Changing a minibinder against a restriction endonuclease S subunit

The starting design is a helical minibinder of 72 residues, set against subunit S of a Ligilactobacillus murinus restriction endonuclease.

Target: AWELRKLGDIVKWKKGRKLTKAVINECGKGNEVIHYADLYKFAPVIENGIHWSVSEEGTLIPKNSLLFPMSDVTPGGLARTTTITKNNVRAGGDILIGTIKNGISAQFLSYYINLYYRDIIPLVTGTTVRHINSNDLNSLNTIIPNEKEQKYVKNYFNIIENLITLHQRIEKISS

Starting binder: RRLTSADAARELRSFAFSEFRRAPSNGDFDGFRDRLQSPRAFRDYLRRRGYDSRDADRHFRDVQDDFLRRFR

Backbone model:
Amino acid sequence: AWELRKLGDIVKWKKGRKLTKAVINECGKGNEVIHYADLYKFAPVIENGIHWSVSEEGTLIPKNSLLFPMSDVTPGGLARTTTITKNNVRAGGDILIGTIKNGISAQFLSYYINLYYRDIIPLVTGTTVRHINSNDLNSLNTIIPNEKEQKYVKNYFNIIENLITLHQRIEKISS
Amino acid sequence: RRLTSADAARELRSFAFSEFRRAPSNGDFDGFRDRLQSPRAFRDYLRRRGYDSRDADRHFRDVQDDFLRRFR
């Protein structure tokens, strides 16, 4: 049977730091980094981001980690997460880094959270959601299958998301 | 309503999500897997969404063949 787990029971939290727009670039110089606003552009699972830095600022993202934006760039925009499969990527300020315990896949959880909790806004109360912290996320319920089942689910959605991205690229080229 | 390739990809994601939503409460991964692999289940889903399901099998086979090659 699939097991009910609170996110807070399976995650260790860190925060990104620094890496303002003044020290990041789009031309591939330095190592890959993630600015909090980038997270609003990403699929649930990515291999590569869109920014680099020659600076050594930022927090190194551990393997098997979820990234949540802490700051709202659009109304209702805080209810999303991404995991990056590439190593040696650093996270900037206003990013929560949630490293997931062994035996549970961050890729599976990213698909799960994005599909079930798109509307996290009701969980983060108030008239305007401006900021999400780890305590808000700790209360999220997840339903976790075994490792083989997690792998099946994440791989199936990876293929579907790649197909969607391909069609988006084709539409852009045609326009 | 006609099913474009772009619509098919998005509807397949929605179908897979719909099937995934059911699986946790039943603990039935095999049923979930079997329905995800069923072109009939996808056609039925598309009809409920108002689509002409004529091209559904082609789009489904494209995704399923790629998946089966990787994860047999």
């Amino acid at each position: 049977a699939w097991e009910l787990r609170k996110l807070g029971d399976i995650v260790k939290w860190k925060k990104g730091r620094k890496l303002t727009k003044a020290v990041i670039n789009e031309c591939g110089k330095g190592n890959e980094v993630i600015h909090y606003a980038d997270l609003y552009k990403f699929a649930p699972v990515i291999e590569n981001g869109i920014h680099w830095s020659v600076s050594e600022e930022g927090t190194l993202i551990p393997k098997n980690s979820l990234l949540f934006p802490m700051s709202d760039v659009t109304p209702g925009g805080l209810a999303r997460t991404t995991t990056i499969t590439k190593n040696n990527v650093r996270a900037g300020g206003d990013i929560l880094i949630g490293t997931i315990k062994n035996g549970i896949s961050a890729q599976f959880l990213s698909y799960y959270i994005n599909l079930y909790y798109r509307d996290i806004i009701p969980l983060v109360t108030g008239t305007t959601v401006r900021h999400i912290n780890s305590n808000d996320l700790n209360s999220l319920n997840t339903i976790i299958p075994n490792e083989k089942e997690q792998k099946y689910v994440k791989n199936y959605f990876n293929i579907i998301e790649n197909l969607i991205t391909l069609h988006q690229r084709i539409e852009k080229i045609s326009s | 309503r006609r099913l474009t390739s772009a619509d098919a990809a998005r509807e397949l994601r929605s179908f897979a999500f719909s099937e995934f939503r059911r699986a946790p409460s039943n603990g039935d991964f095999d049923g979930f897997r079997d329905r995800l692999q069923s072109p009939r289940a996808f056609r039925d889903y598309l009809r409920r969404r108002g689509y002409d399901s004529r091209d559904a099998d082609r789009h489904f086979r494209d995704v399923q063949d790629d998946f089966l090659r990787r994860f047999r």

Binder helix 1 lies along the target helix carrying Y156, F157, I160 and I164, and reaches target W2, Y112 and Y116. Helices 2 and 4 meet the target around Y152, Y156 and I159. All structures and binding effects here are computed, not measured. Each mutant is compared with the template, the best design so far.

1. Once Q37N is introduced, the binder is predicted to be neither tighter nor weaker. The shorter amide in helix 2 keeps the hydrogen bond to target Y152, so either length seems to serve.

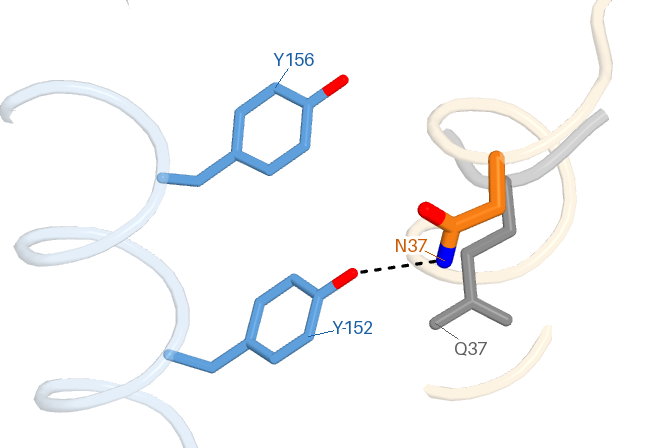
Q37N beside target Y152 and Y156, with the old side chain gray, the new one orange and the target's residues blue. In every panel, a dashed line is a polar contact in that particular model; the text counts only contacts that most of the models share.

2. Our model suggests that A16E greatly hinders recognition of the target. In helix 1, glutamate lies against target Y156 and F157, as alanine does. It probably crowds these rings and buries a charge without a partner.

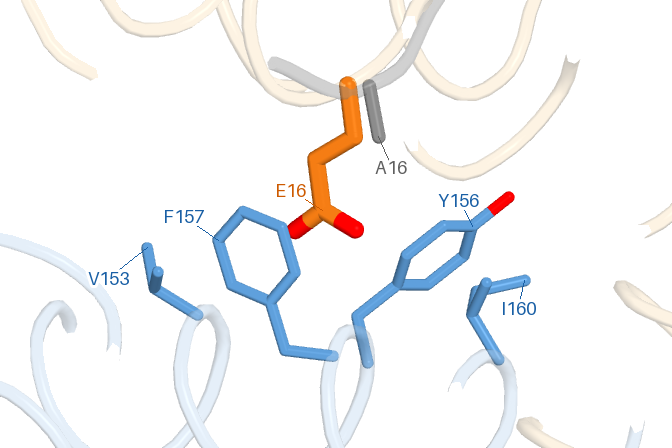
A16E with target V153, Y156, F157 and I160.

3. The binder with A6L is a stronger predicted hit than the template. Alanine, early in helix 1, only grazes target H167 and E171. Leucine packs against both, plus I164 and Q168, apparently covering surface that a methyl group cannot reach. This mutant becomes the template.

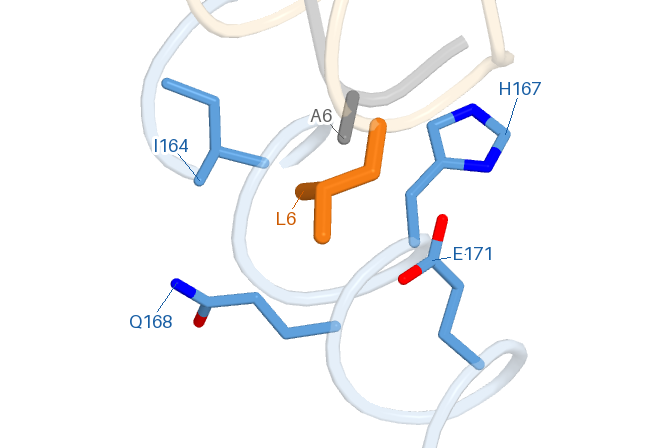
A6L with target I164, H167, Q168 and E171.

4. With D66R in helix 4, modelled binding stays about the same. Aspartate scarcely reaches target I159, whereas arginine rests on L163. A few contacts fade elsewhere, perhaps offsetting the new one, and the change is not kept.

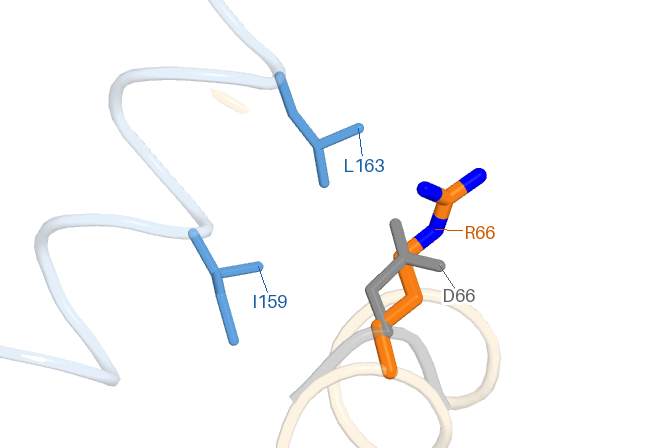
D66R near target I159 and L163.

5. The model suggests that F67L has little effect on recognition. This helix 4 position loses target Y152 but keeps Y156 and I159, so an aromatic ring appears dispensable. The template retains F67.

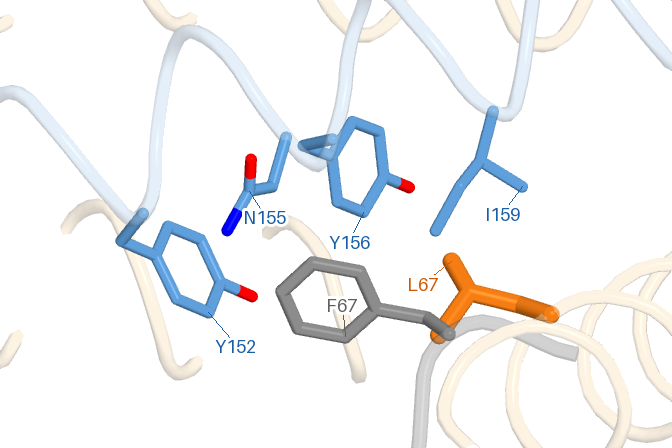
F67L with target Y152, N155, Y156 and I159.

6. The L6K mutant is a weaker predicted hit than the template. Lysine forms a salt bridge with target E171 but gives up leucine's packing on I164, H167 and Q168. An exposed ion pair probably cannot repay that loss.

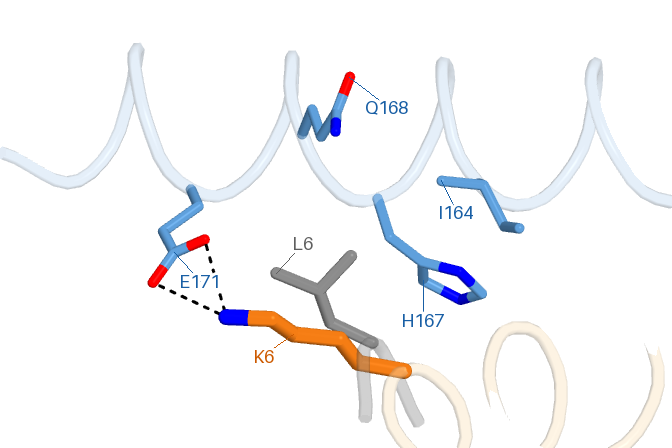
L6K with target I164, H167, Q168 and E171.

7. Once A9L is introduced, the expected affinity hardly moves. Leucine in helix 1 keeps alanine's contacts with target L163 and I164 and adds H167. Meanwhile, binder S5 loses H167 and R10 loses I164, so contact may simply be redistributed. The template keeps alanine.

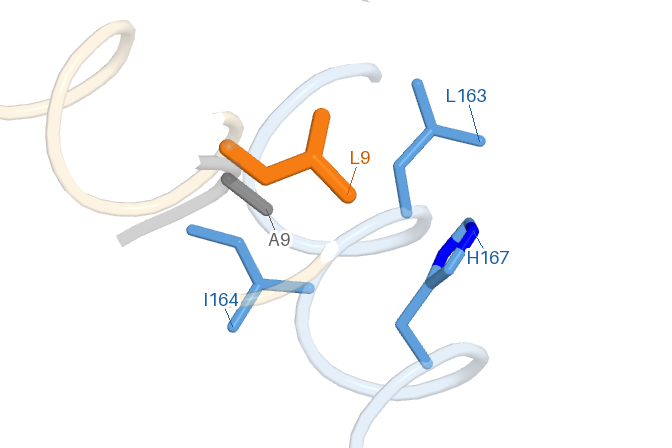
A9L with target L163, I164 and H167.

8. Our model suggests that D66K leaves recognition much as it is. Like arginine, lysine reaches target L163 in place of aspartate's faint contact with I159. Neither long, positive side chain offers a clear advantage here.

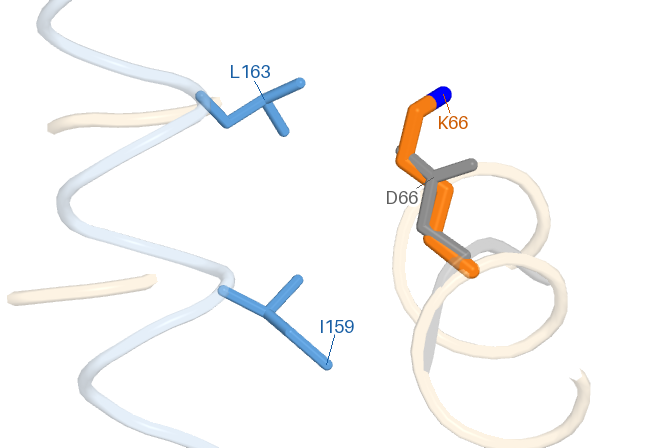
D66K near target I159 and L163.

9. The binder with L36M is predicted to be comparable to the template. Methionine in helix 2 still packs on target Y156, although a backbone hydrogen bond to that residue disappears. Either nonpolar side chain seems adequate, and L36 stays.

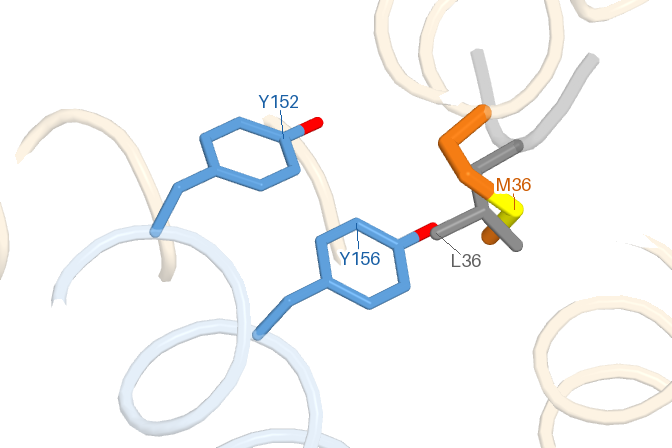
L36M with target Y152 and Y156.

10. Once F60D and R70S are introduced together, the binder is computed to be weaker. In helix 4, position 60 loses its marginal contact with target Y156, and serine only brushes I159, where arginine packs. Binder F17 and F20 also lose target F157. Lost packing or a disturbed binder fold could be responsible, but the two changes cannot be separated.

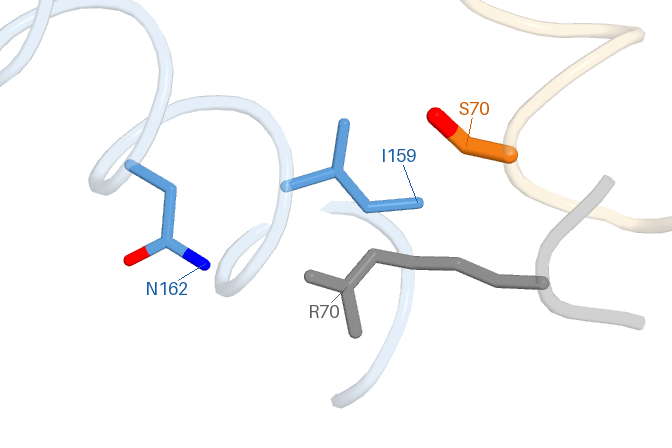
R70S near target I159 and N162.

11. The model suggests that A9L with P24T enhances recognition. L9 again adds target H167. At the far end of helix 1, threonine keeps proline's contacts with target W2 and Y116, trades I143 for Y112, and hydrogen-bonds to Y116, which proline's side chain cannot do. Since A9L alone makes little difference, the gain probably comes from T24 or from the combination. Both changes enter the template.

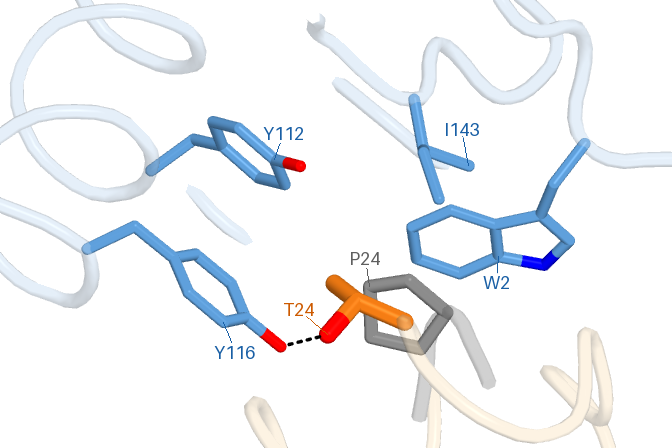
P24T with target W2, Y112, Y116 and I143.

12. The mutant with A16L and A23S is a far weaker predicted hit than the template. Leucine meets target Y156 and F157 just as alanine does, while serine, late in helix 1, nearly loses target W2. Binder F17 and F20 both lose target Y111. Bulk at 16 may lever the helix away, though A23S could also contribute.

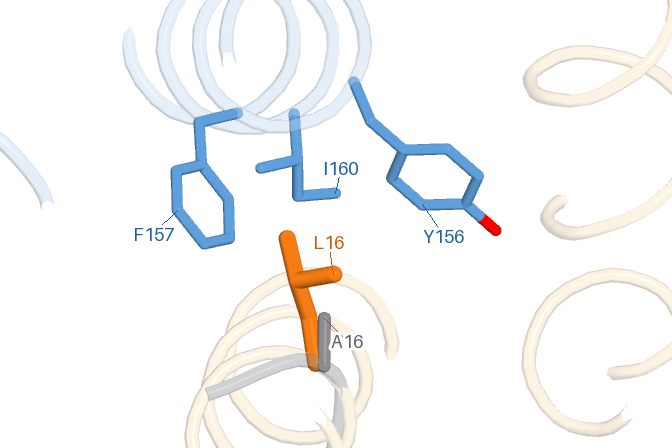
A16L with target Y156, F157 and I160.

13. With A16V and F29K, the binder becomes much weaker in the prediction. Valine adds target I160 to alanine's contacts with Y156 and F157. In helix 2, lysine keeps target W2 but loses phenylalanine's packing on E149 and Y152. A new salt bridge from binder R33 to target E149 does not rescue the mutant. Either change could be at fault, although every larger residue tried at 16 accompanies a large drop.

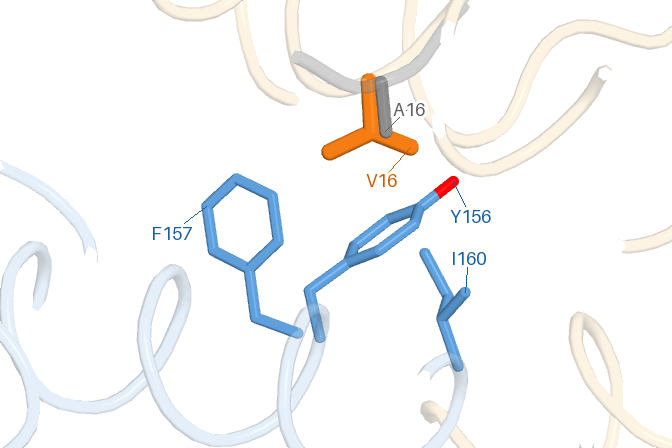
A16V with target Y156, F157 and I160.

14. Our model suggests that F71L improves recognition. Near the end of helix 4, leucine keeps target Y152 and Y156 but releases N155 and I159, while distant binder T4 gains a hydrogen bond to target E171. The smaller side chain may let the binder settle better, but the contacts do not clearly explain the gain. This mutant becomes the template.

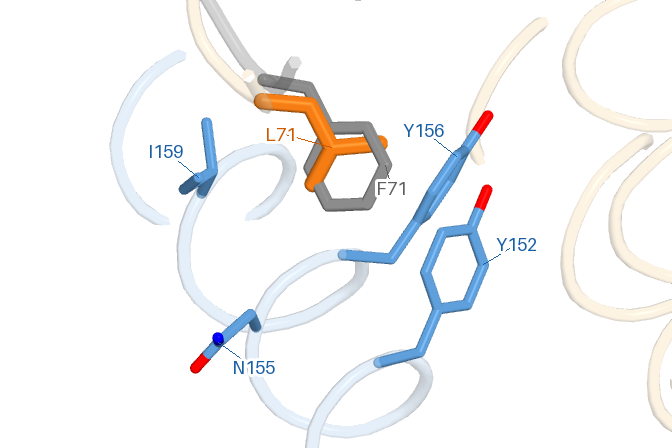
F71L with target Y152, N155, Y156 and I159.

15. The binder with F17L and R33A is a weaker predicted hit than the template. Position 17 in helix 1 still touches target L115 and F157, and position 33 in helix 2 still touches Y152. Unchanged partners leave the result unexplained, though either smaller side chain may cover less surface.

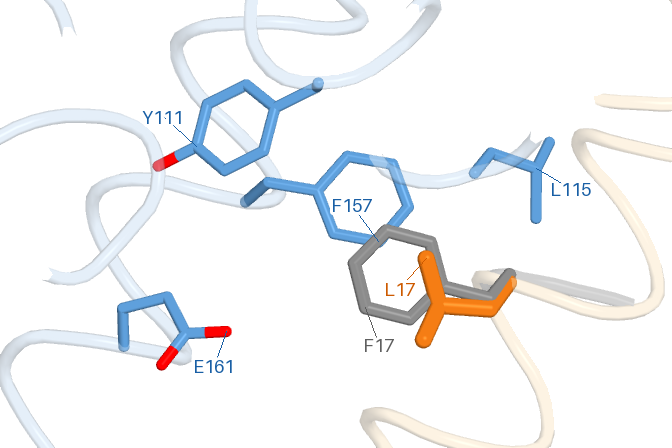
F17L with target Y111, L115, F157 and E161.

The best design carries A6L, A9L, P24T and F71L. It is predicted to bind far better than the start, with a confidently modelled interface.

Final binder: RRLTSLDALRELRSFAFSEFRRATSNGDFDGFRDRLQSPRAFRDYLRRRGYDSRDADRHFRDVQDDFLRRLR

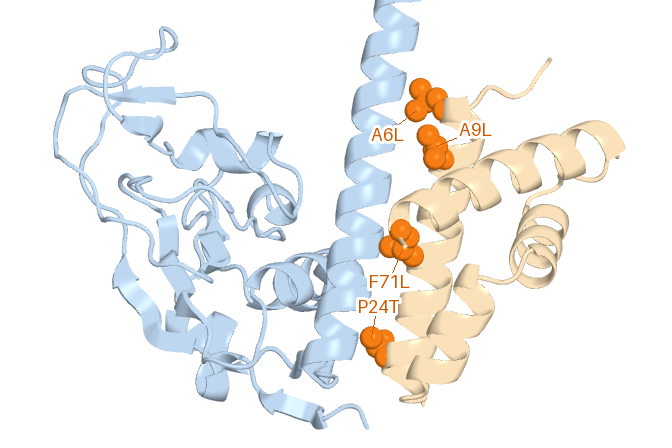
The final complex, with the target pale blue, the binder pale orange and side chains that differ from the start as orange spheres.

Against this target, the predictions favor a largely nonpolar helix 1 with side chains sized to their sites. Binder position 6 suits leucine, covering target I164, H167, Q168 and E171, while 16 suits a small alanine against Y156 and F157. Threonine at 24, accompanied by L9, offers packing and a hydrogen bond to target Y116. Binder F20 sits among the target's aromatic residues, and R13 pairs with target E161, though neither is varied here.

Helices 2 and 4 supply packing around target Y152 and Y156, with leucine favored over phenylalanine at binder position 71. Positions 36, 37, 66 and 67 tolerate the alternatives tried. The predictions argue against charge or added bulk at 16, and against trading the packing at 6 for a salt bridge. Binder F17, A23, F29, R33, F60 and R70 are safest retained, although the evidence for each comes only from paired changes.